Fitting an antibody to a phage terminase small subunit

Near the end of a helix in the P27 family phage terminase small subunit from Shewanella sits a leucine that both chains of a designed antibody Fv gathered around. That Fv was the starting point for the variants below, each built on the best design so far, the current lead. All structures and binding effects here are computed estimates that would need confirming by experiment.

The target sequence: MKKLKWLPKPSEAFYKQVSKIIENTYSDTDDIDNVLMSMLAIELNEYVQAINELELNGSTITVKGANGYEVTKQAPAVQTKQAAFKNIIELLTKTGLLKDPLFRDGVRSENAFSDFLSKESEDI

The starting binder: VH: QVQLVQSGPEVKKPGTSMKISCKASGFTLLYHNTQWVRQARGQRLEWIGWITGISGKTNYAQKFQERVTITRDMSTSTAYMELSSLRSEDTAVYYCAASTVYLNIMVYWGQGTLVTVSS VL: DIQMTQSPSSLSASVGDRVTITCRASQSIGSYLNWYQQKPGRAPKLLIYAASNLASGVPSRFSGSGSGTDFTLTISSLQPEDFATYYCQQSYSTPFTFGQGTKLEIK

Predicted starting complex, target first:
């Protein structure tokens, strides 16, 4: 498969990895698979950026409320991480790339993604 | 608990090589760049180079380009730095650091590894 | 290579003092300037990233300002645990260079 011209530059490393994985899994990958792997690469990049943001800023932020007092609330990157995680799982499930041991009784592990990507990149 | 754990101190003779490991515990280096920095006694911190987690691409300071090799093993979440043709001026504490991918902000640091190069 | 120059090289101060440390880049680095604290025998610790952003878990008495070539780290009311060496570091272009450090000592 070939990288689409609209793929954001930060997603290119992820696209390379997920493209190899799907091509190693199926012998007949097509243009729909290429679009799905491009979307997966974008979501993986969003997930990593959200993780790095949380490492820098923490999971809560302090803002001034309407009354002028400080209020602690959830950092925006928490929702970004959660949404990207959900979208990644959906894409992996619908493309058949997610092995059954990655899911147990409806519980998903964030380490499963790093294990998935790390396992395939070792051979490169 | 999140930490980077480096291999222990080394004493080396000039002309030999050393290799330091840096293992992530409680997190993965896949979501980071791994930076290598050294500090000689009483001197400033000196950047050596980095490796990217996803693609394994390296960037070295020109001073080290001919002598340094940075690698990583994603299955063990461990980075390595090897420095060859050691000299007495290579005596320093060597640090690894995990940085954010986008801005290379060094968020986690290893404990440091003292490498002493003497006859 | 972008050279980073800190001032002063060392500083004596008392608990409760306001302390300012400066850092100058040899060329414009925008806001790509980080500050680290290092205690003897320990690894550096991130304090400020991108010139002015306080890292998670760092006390609010630390603040950073500046852009371009001139940057400052300020400790508004010095505490006993703040006696350490402070480094600026540019992350604008490789090699990522550090200032020579500012040693902050108890008076």
């Amino acid at each position: 498969m070939k990288k689409l011209k609209w793929l954001p530059k930060p997603s290119e490393a992820f696209y390379k990895q997920v493209s190899k994985i799907i091509e190693n899994t199926y012998s007949d990958t097509d243009d729909i698979d290429n679009v799905l792997m491009s979307m997966l690469a974008i979501e993986l990049n969003e997930y990593v950026q959200a993780i790095n943001e949380l490492e820098l800023n923490g999971s809560t932020i302090t803002v001034k409320g309407a009354n002028g007092y400080e209020v602690t609330k959830q950092a925006p990157a928490v929702q970004t991480k959660q949404a990207a995680f959900k979208n990644i799982i959906e894409l992996l499930t619908k493309t058949g790339l997610l092995k059954d041991p990655l899911f147990r009784d409806g519980v998903r592990s964030e380490n499963a993604f790093s294990d998935f990507l790390s396992k395939e990149s070792e051979d490169i | 608990q999140v930490q980077l754990v480096q291999s222990g101190p080394e004493v080396k003779k000039p002309g030999t090589s050393m290799k330091i490991s840096c293992k992530a515990s409680g997190f993965t280096l896949l979501y980071h760049n791994t930076q290598w920095v050294r500090q000689a006694r009483g001197q400033r911190l000196e950047w050596i180079g980095w490796i990217t987690g996803i693609s394994g691409k390296t960037n070295y300071a020109q001073k080290f380009q001919e002598r340094v090799t940075i690698t990583r093993d994603m299955s063990t979440s461990t980075a390595y730095m090897e420095l060859s043709s050691l000299r007495s001026e290579d005596t320093a504490v060597y640090y690894c650091a995990a940085s954010t991918v986008y801005l290379n902000i060094m968020v986690y640091w290893g404990q440091g590894t003292l490498v002493t190069v003497s006859s | 290579d972008i050279q980073m120059t800190q001032s002063p090289s060392s500083l004596s101060a008392s608990v409760g003092d306001r302390v300012t440390i400066t850092c100058r880049a040899s060329q414009s680095i925008g806001s790509y300037l980080n500050w680290y604290q290092q205690k003897p025998g320990r690894a550096p610790k991130l304090l400020i990233y991108a010139a002015s952003n306080l890292a998670s878990g760092v006390p609010s008495r630390f603040s950073g300002s500046g852009s371009g070539t001139d940057f400052t780290l300020t400790i508004s009311s010095l505490q006993p645990e703040d006696f350490a060496t402070y480094y600026c570091q540019q992350s604008y272009s490789t090699p990522f260079t550090f200032g020579q450090g500012t040693k902050l000592e108890i008076k």

Numbering is sequential along each chain, and binder residues are labelled VH or VL. The central leucine, target Leu56, lay against the VH CDR3 loop and VL Tyr49. VH CDR1 covered the same helix from target Tyr47 to Glu55, while VH CDR2 reached a second helix at target Ala13, Phe14 and Gln17.

The first variant was VH I105F/VL S56D. VH Ile105 rested on target Leu56, while VL Ser56 made a backbone-to-backbone hydrogen bond with that leucine and touched target Asn57. Carrying these changes, the binder was predicted to bind far worse than the starting design. It had no reliable pose, so crowding by the new phenyl ring is only a guess.

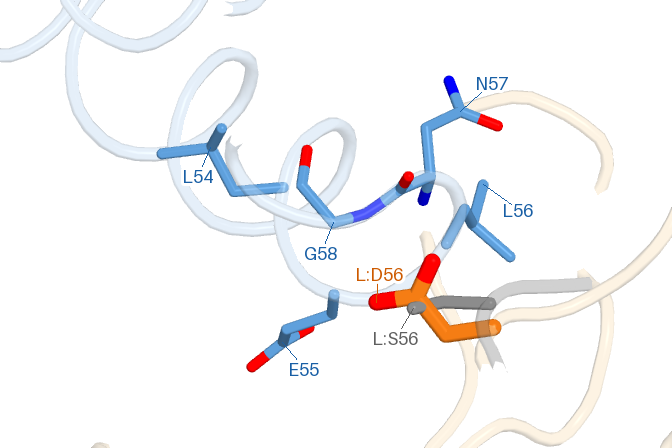
VL S56D overlaid on the earlier pose near target Leu56 and Asn57, with the old side chain gray, the new one orange and target residues blue. The close-ups each come from a single predicted structure, whose polar contacts are dashed; some don't hold up in repeat predictions, and the text doesn't count them.

VH I105R/VL S56V replaced the same neighbors of target Leu56. The computed effect on target engagement was a steep drop, again without a dependable pose. Arginine's charge may be a poor substitute for isoleucine beside a greasy leucine, though the valine could also be responsible.

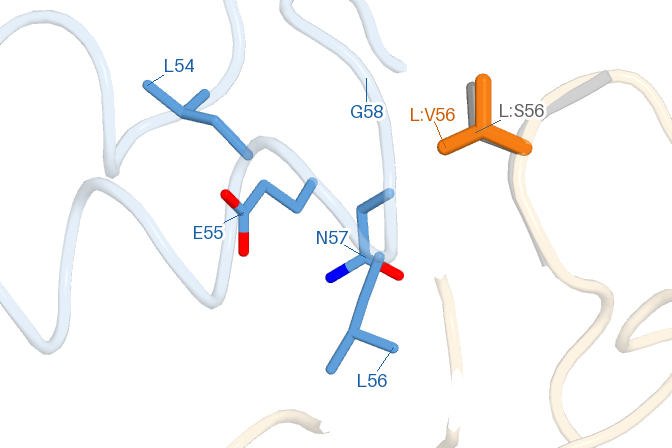
VL S56V overlaid on the earlier pose near target Leu56 and Asn57.

Next came VH Y31R/VL Y49K. VH Tyr31 lay across target Tyr47, Val48 and Ile51, its backbone hydrogen-bonded to Asn52. VL Tyr49, a framework residue, touched target Leu56 and hydrogen-bonded to Asn57. I'd call this pair a heavy loser for predicted binding. No convincing complex emerged, perhaps because flexible, charged side chains cannot supply the flat packing surface of a ring.

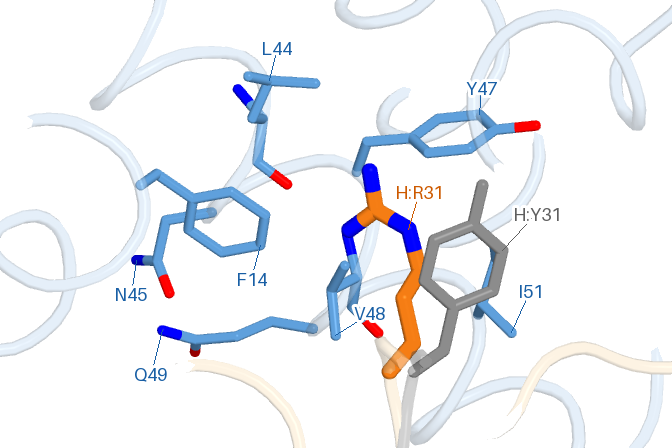
VH Y31R overlaid on the earlier pose near target Tyr47, Val48 and Ile51.

VH T28D/VL A55L altered marginal contacts: VH Thr28 grazed target Ser114, and VL Ala55 just reached target Leu56. With these changes, the binder was severely impaired in predicted binding relative to the current lead. It could not be placed reliably, and such light original contacts do not explain why.

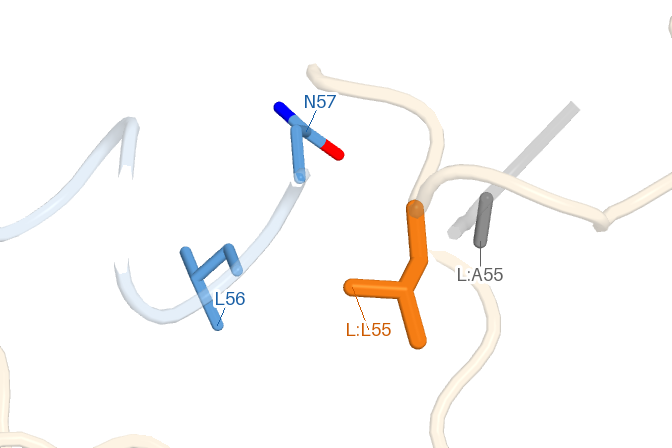
VL A55L beside target Leu56 and Asn57.

VH S55D/Y102H changed residues in CDR2 and CDR3 that had no consistent contact with the target. Modelled engagement improved, and this variant became the current lead. VH Asp55 now touched target Ala13, and VH His102 leaned on target Pro10. A wider footprint on that helix plausibly helped, though neither change was tested alone.

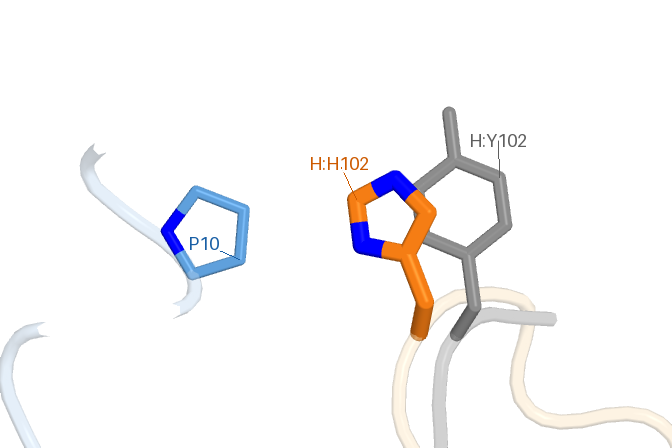
VH Y102H beside target Pro10.

On that background came VH L30V/T100H. VH Leu30, originally against target Ser114 and Leu117, no longer had a regular partner, whereas VH Thr100 nestled against target Asn52 and Leu56. I'd rate the pair a big loser for expected binding. No trustworthy pose resulted, and histidine may simply be too large for the threonine's spot.

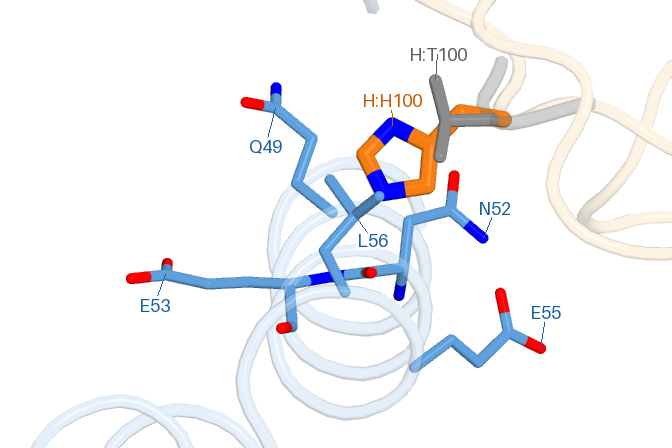
VH T100H overlaid on the earlier pose near target Asn52, Glu55 and Leu56.

VH T100H/Y108N combined the same threonine replacement with a change to the tyrosine lying against target Glu55. Carrying both, the binder was predicted to fall far behind the current lead. Its placement was again uncertain, which added suspicion to the histidine without clearing the loss of the tyrosine ring.

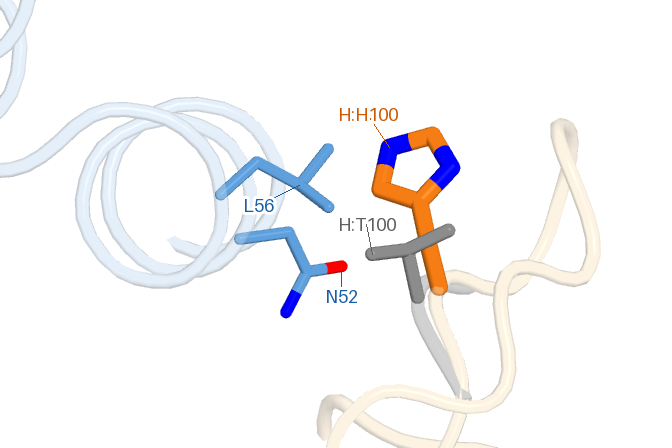
VH T100H overlaid on the earlier pose near target Asn52 and Leu56.

In VH K57E/V107I, the outgoing lysine had no lasting target contact and the valine touched target Leu56. The computed effect was stronger engagement, making this the current lead. The pose shifted: VH Glu57 formed a salt bridge with target Lys16, VH Ile107 reached target Glu55 as well as Leu56, and VH Met74 met target Ser121. Both the complementary charge and the slightly longer hydrophobic side chain could have contributed.

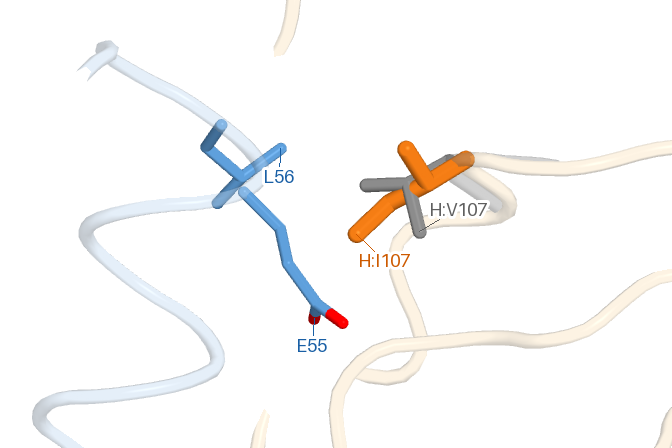
VH V107I beside target Glu55 and Leu56.

VH E57P/VL S56G replaced that salt-bridging glutamate and the serine beside target Leu56 and Asn57. I'd call it a loser for predicted binding. VH Pro57 found no steady partner, and VL Gly56 kept the backbone hydrogen bond but lost target Asn57. VH Met74 also left target Ser121, although VH Ile54 gained packing against target Gln17. The missing salt bridge and serine contact probably outweighed that gain.

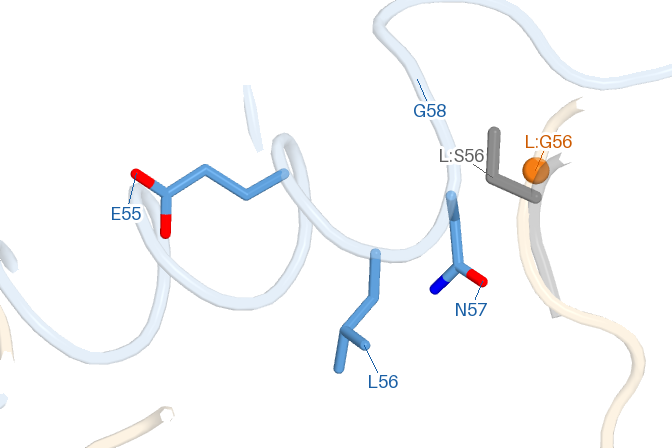
VL S56G beside target Leu56 and Asn57.

VH D55R/Y108G exchanged an aspartate then touching target Ala13 and Gln17, along with the tyrosine on target Glu55. With this pair, the binder was greatly impaired in modelled binding. No credible pose was found. Arginine may have been repelled by nearby target Lys16, while glycine offered nothing in place of the ring.

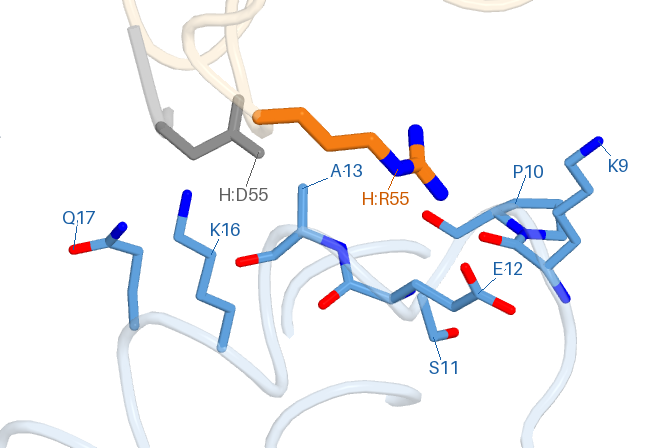
VH D55R overlaid on the earlier pose near target Ala13, Lys16 and Gln17.

VH Y31H/VL Y49F put different rings in place of the tyrosines facing target Tyr47 and Asn57, respectively. Predicted engagement was reduced relative to the current lead. VH His31 kept target Val48, Ile51 and the backbone bond to Asn52, but lost Tyr47. VL Phe49 still touched target Leu56 but had no hydroxyl to bond with Asn57, and VH Met74 lost target Ser121. This suggests that tyrosine's reach, its hydroxyl, or both mattered.

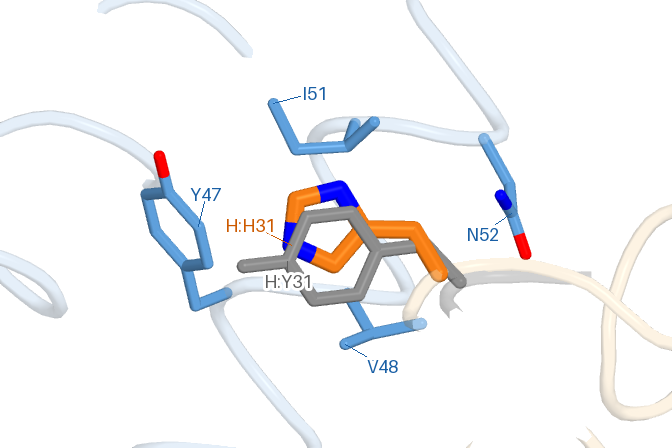
VH Y31H beside target Tyr47, Val48, Ile51 and Asn52.

VH Y108R/VL Y49N swapped the tyrosine on target Glu55 and the one on target Leu56 and Asn57. I'd judge it a major loser for computed binding. It yielded no reliable complex. Arginine might seem a natural partner for glutamate, but aromatic packing around this end of the helix may count for more.

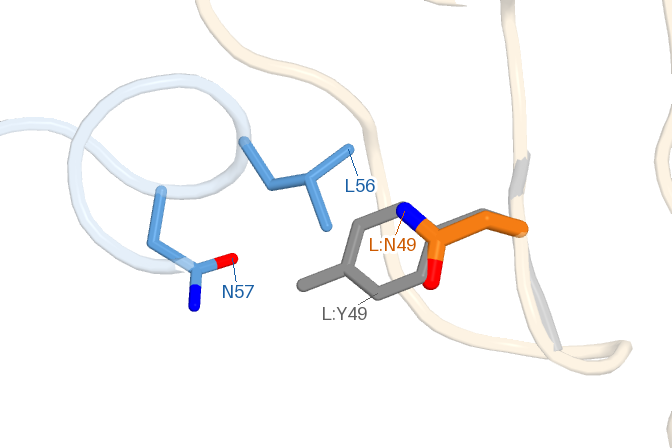
VL Y49N overlaid on the earlier pose near target Leu56 and Asn57.

In VH L103Q/VL A55K, the original leucine made no persistent target contact and the alanine only brushed target Leu56. Carrying these changes, the binder improved in predicted binding and became the current lead. VL Lys55 lay against target Leu56 and hydrogen-bonded to the backbone of target Glu55, a good match for a long carbon chain with an amino tip. VH Gln103 still had no regular partner, though an indirect contribution remains possible. VH Met74 lost target Ser121 here too, so that contact seems dispensable.

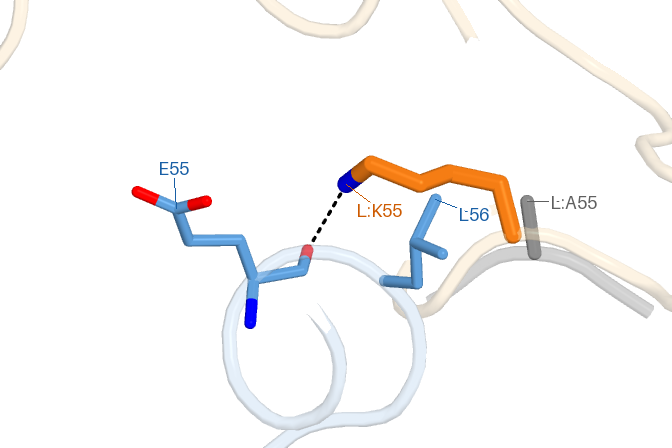
VL A55K beside target Glu55 and Leu56.

VH T100H/I107H placed histidines where threonine touched target Asn52 and Leu56 and isoleucine touched target Glu55 and Leu56. The expected effect on engagement was a large reduction, with no well-defined pose. Polar rings probably fit badly where compact, branched side chains had enclosed the leucine.

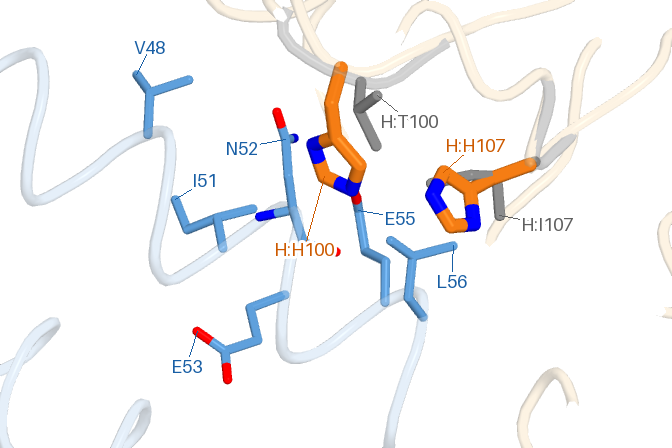
VH T100H/I107H overlaid on the earlier pose near target Asn52, Glu55 and Leu56.

VH L30R/I54Y changed a leucine without steady contacts and an isoleucine seated on target Ala13, Phe14 and Gln17. I'd call it a loser for predicted binding by a wide margin. VH Tyr54 kept target Ala13 and Phe14 but lost Gln17, and VH Arg30 found no partner. The bulkier ring may have fitted poorly, but the contacts hardly explain so large a drop.

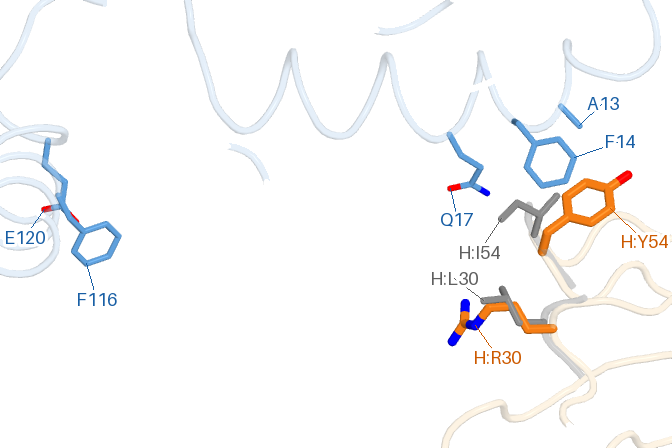
VH L30R/I54Y with target Ala13, Phe14, Gln17, Phe116 and Glu120.

VH L30N/T100D changed the same leucine and the threonine against target Asn52 and Leu56. With both changes, the binder was predicted to bind much more weakly than the current lead. VH Asn30 touched target Leu117 and hydrogen-bonded to Ser118, and VH Thr28 settled on target Ser114. VH Asp100, however, kept target Asn52 and lost Leu56. Peripheral gains apparently could not offset a charged residue and lost packing at the center.

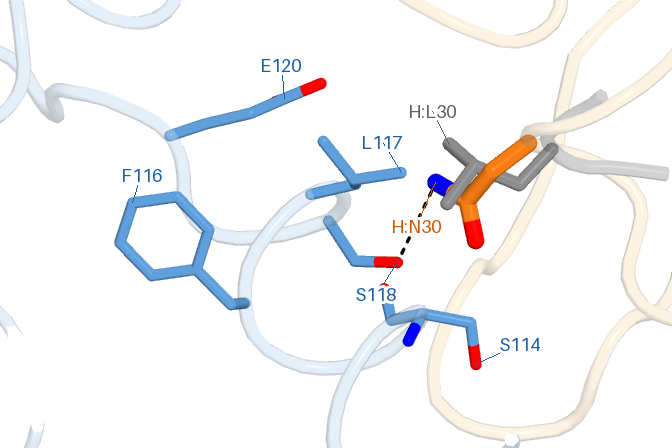
VH L30N beside target Ser114, Leu117 and Ser118.

The best design overall carried VH S55D/K57E/Y102H/L103Q/V107I and VL A55K. It had a confidently modelled interface and was predicted to bind far better than the starting binder.

Its sequence: VH: QVQLVQSGPEVKKPGTSMKISCKASGFTLLYHNTQWVRQARGQRLEWIGWITGIDGETNYAQKFQERVTITRDMSTSTAYMELSSLRSEDTAVYYCAASTVHQNIMIYWGQGTLVTVSS VL: DIQMTQSPSSLSASVGDRVTITCRASQSIGSYLNWYQQKPGRAPKLLIYAASNLKSGVPSRFSGSGSGTDFTLTISSLQPEDFATYYCQQSYSTPFTFGQGTKLEIK

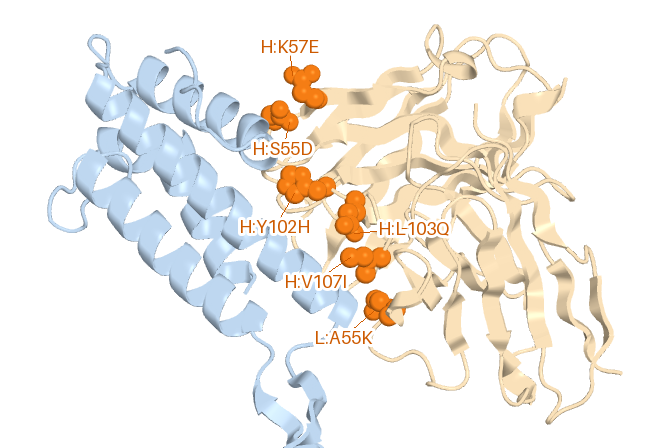
The whole final complex, with the target pale blue, the binder pale orange and side chains that differ from the start shown as orange spheres.

For this target, the predictions favor a close collar around its Leu56: a small, uncharged threonine at VH 100, isoleucines at VH 105 and 107, and tyrosine at VL 49, whose hydroxyl reaches target Asn57. Lysine at VL 55 and serine at VL 56 add hydrogen bonds to the target backbone. Along the same helix, VH Tyr31 covers the hydrophobic patch, the backbones of VH Tyr31 and Val101 hold target Asn52, and VH His32 and Tyr108 meet target Glu55.

On the other helix, they favor isoleucine at VH 54, acidic residues at VH 55 and 57 near target Lys16, and histidine at VH 102, which in the final model touched target Pro10 and also reached across to Gln49 and hydrogen-bonded to Asn45. They argue against histidine or aspartate at VH 100, replacing the contacting tyrosines, and trading central packing for contacts near the target's tail. Because every variant paired its changes, each single-position preference remains an inference.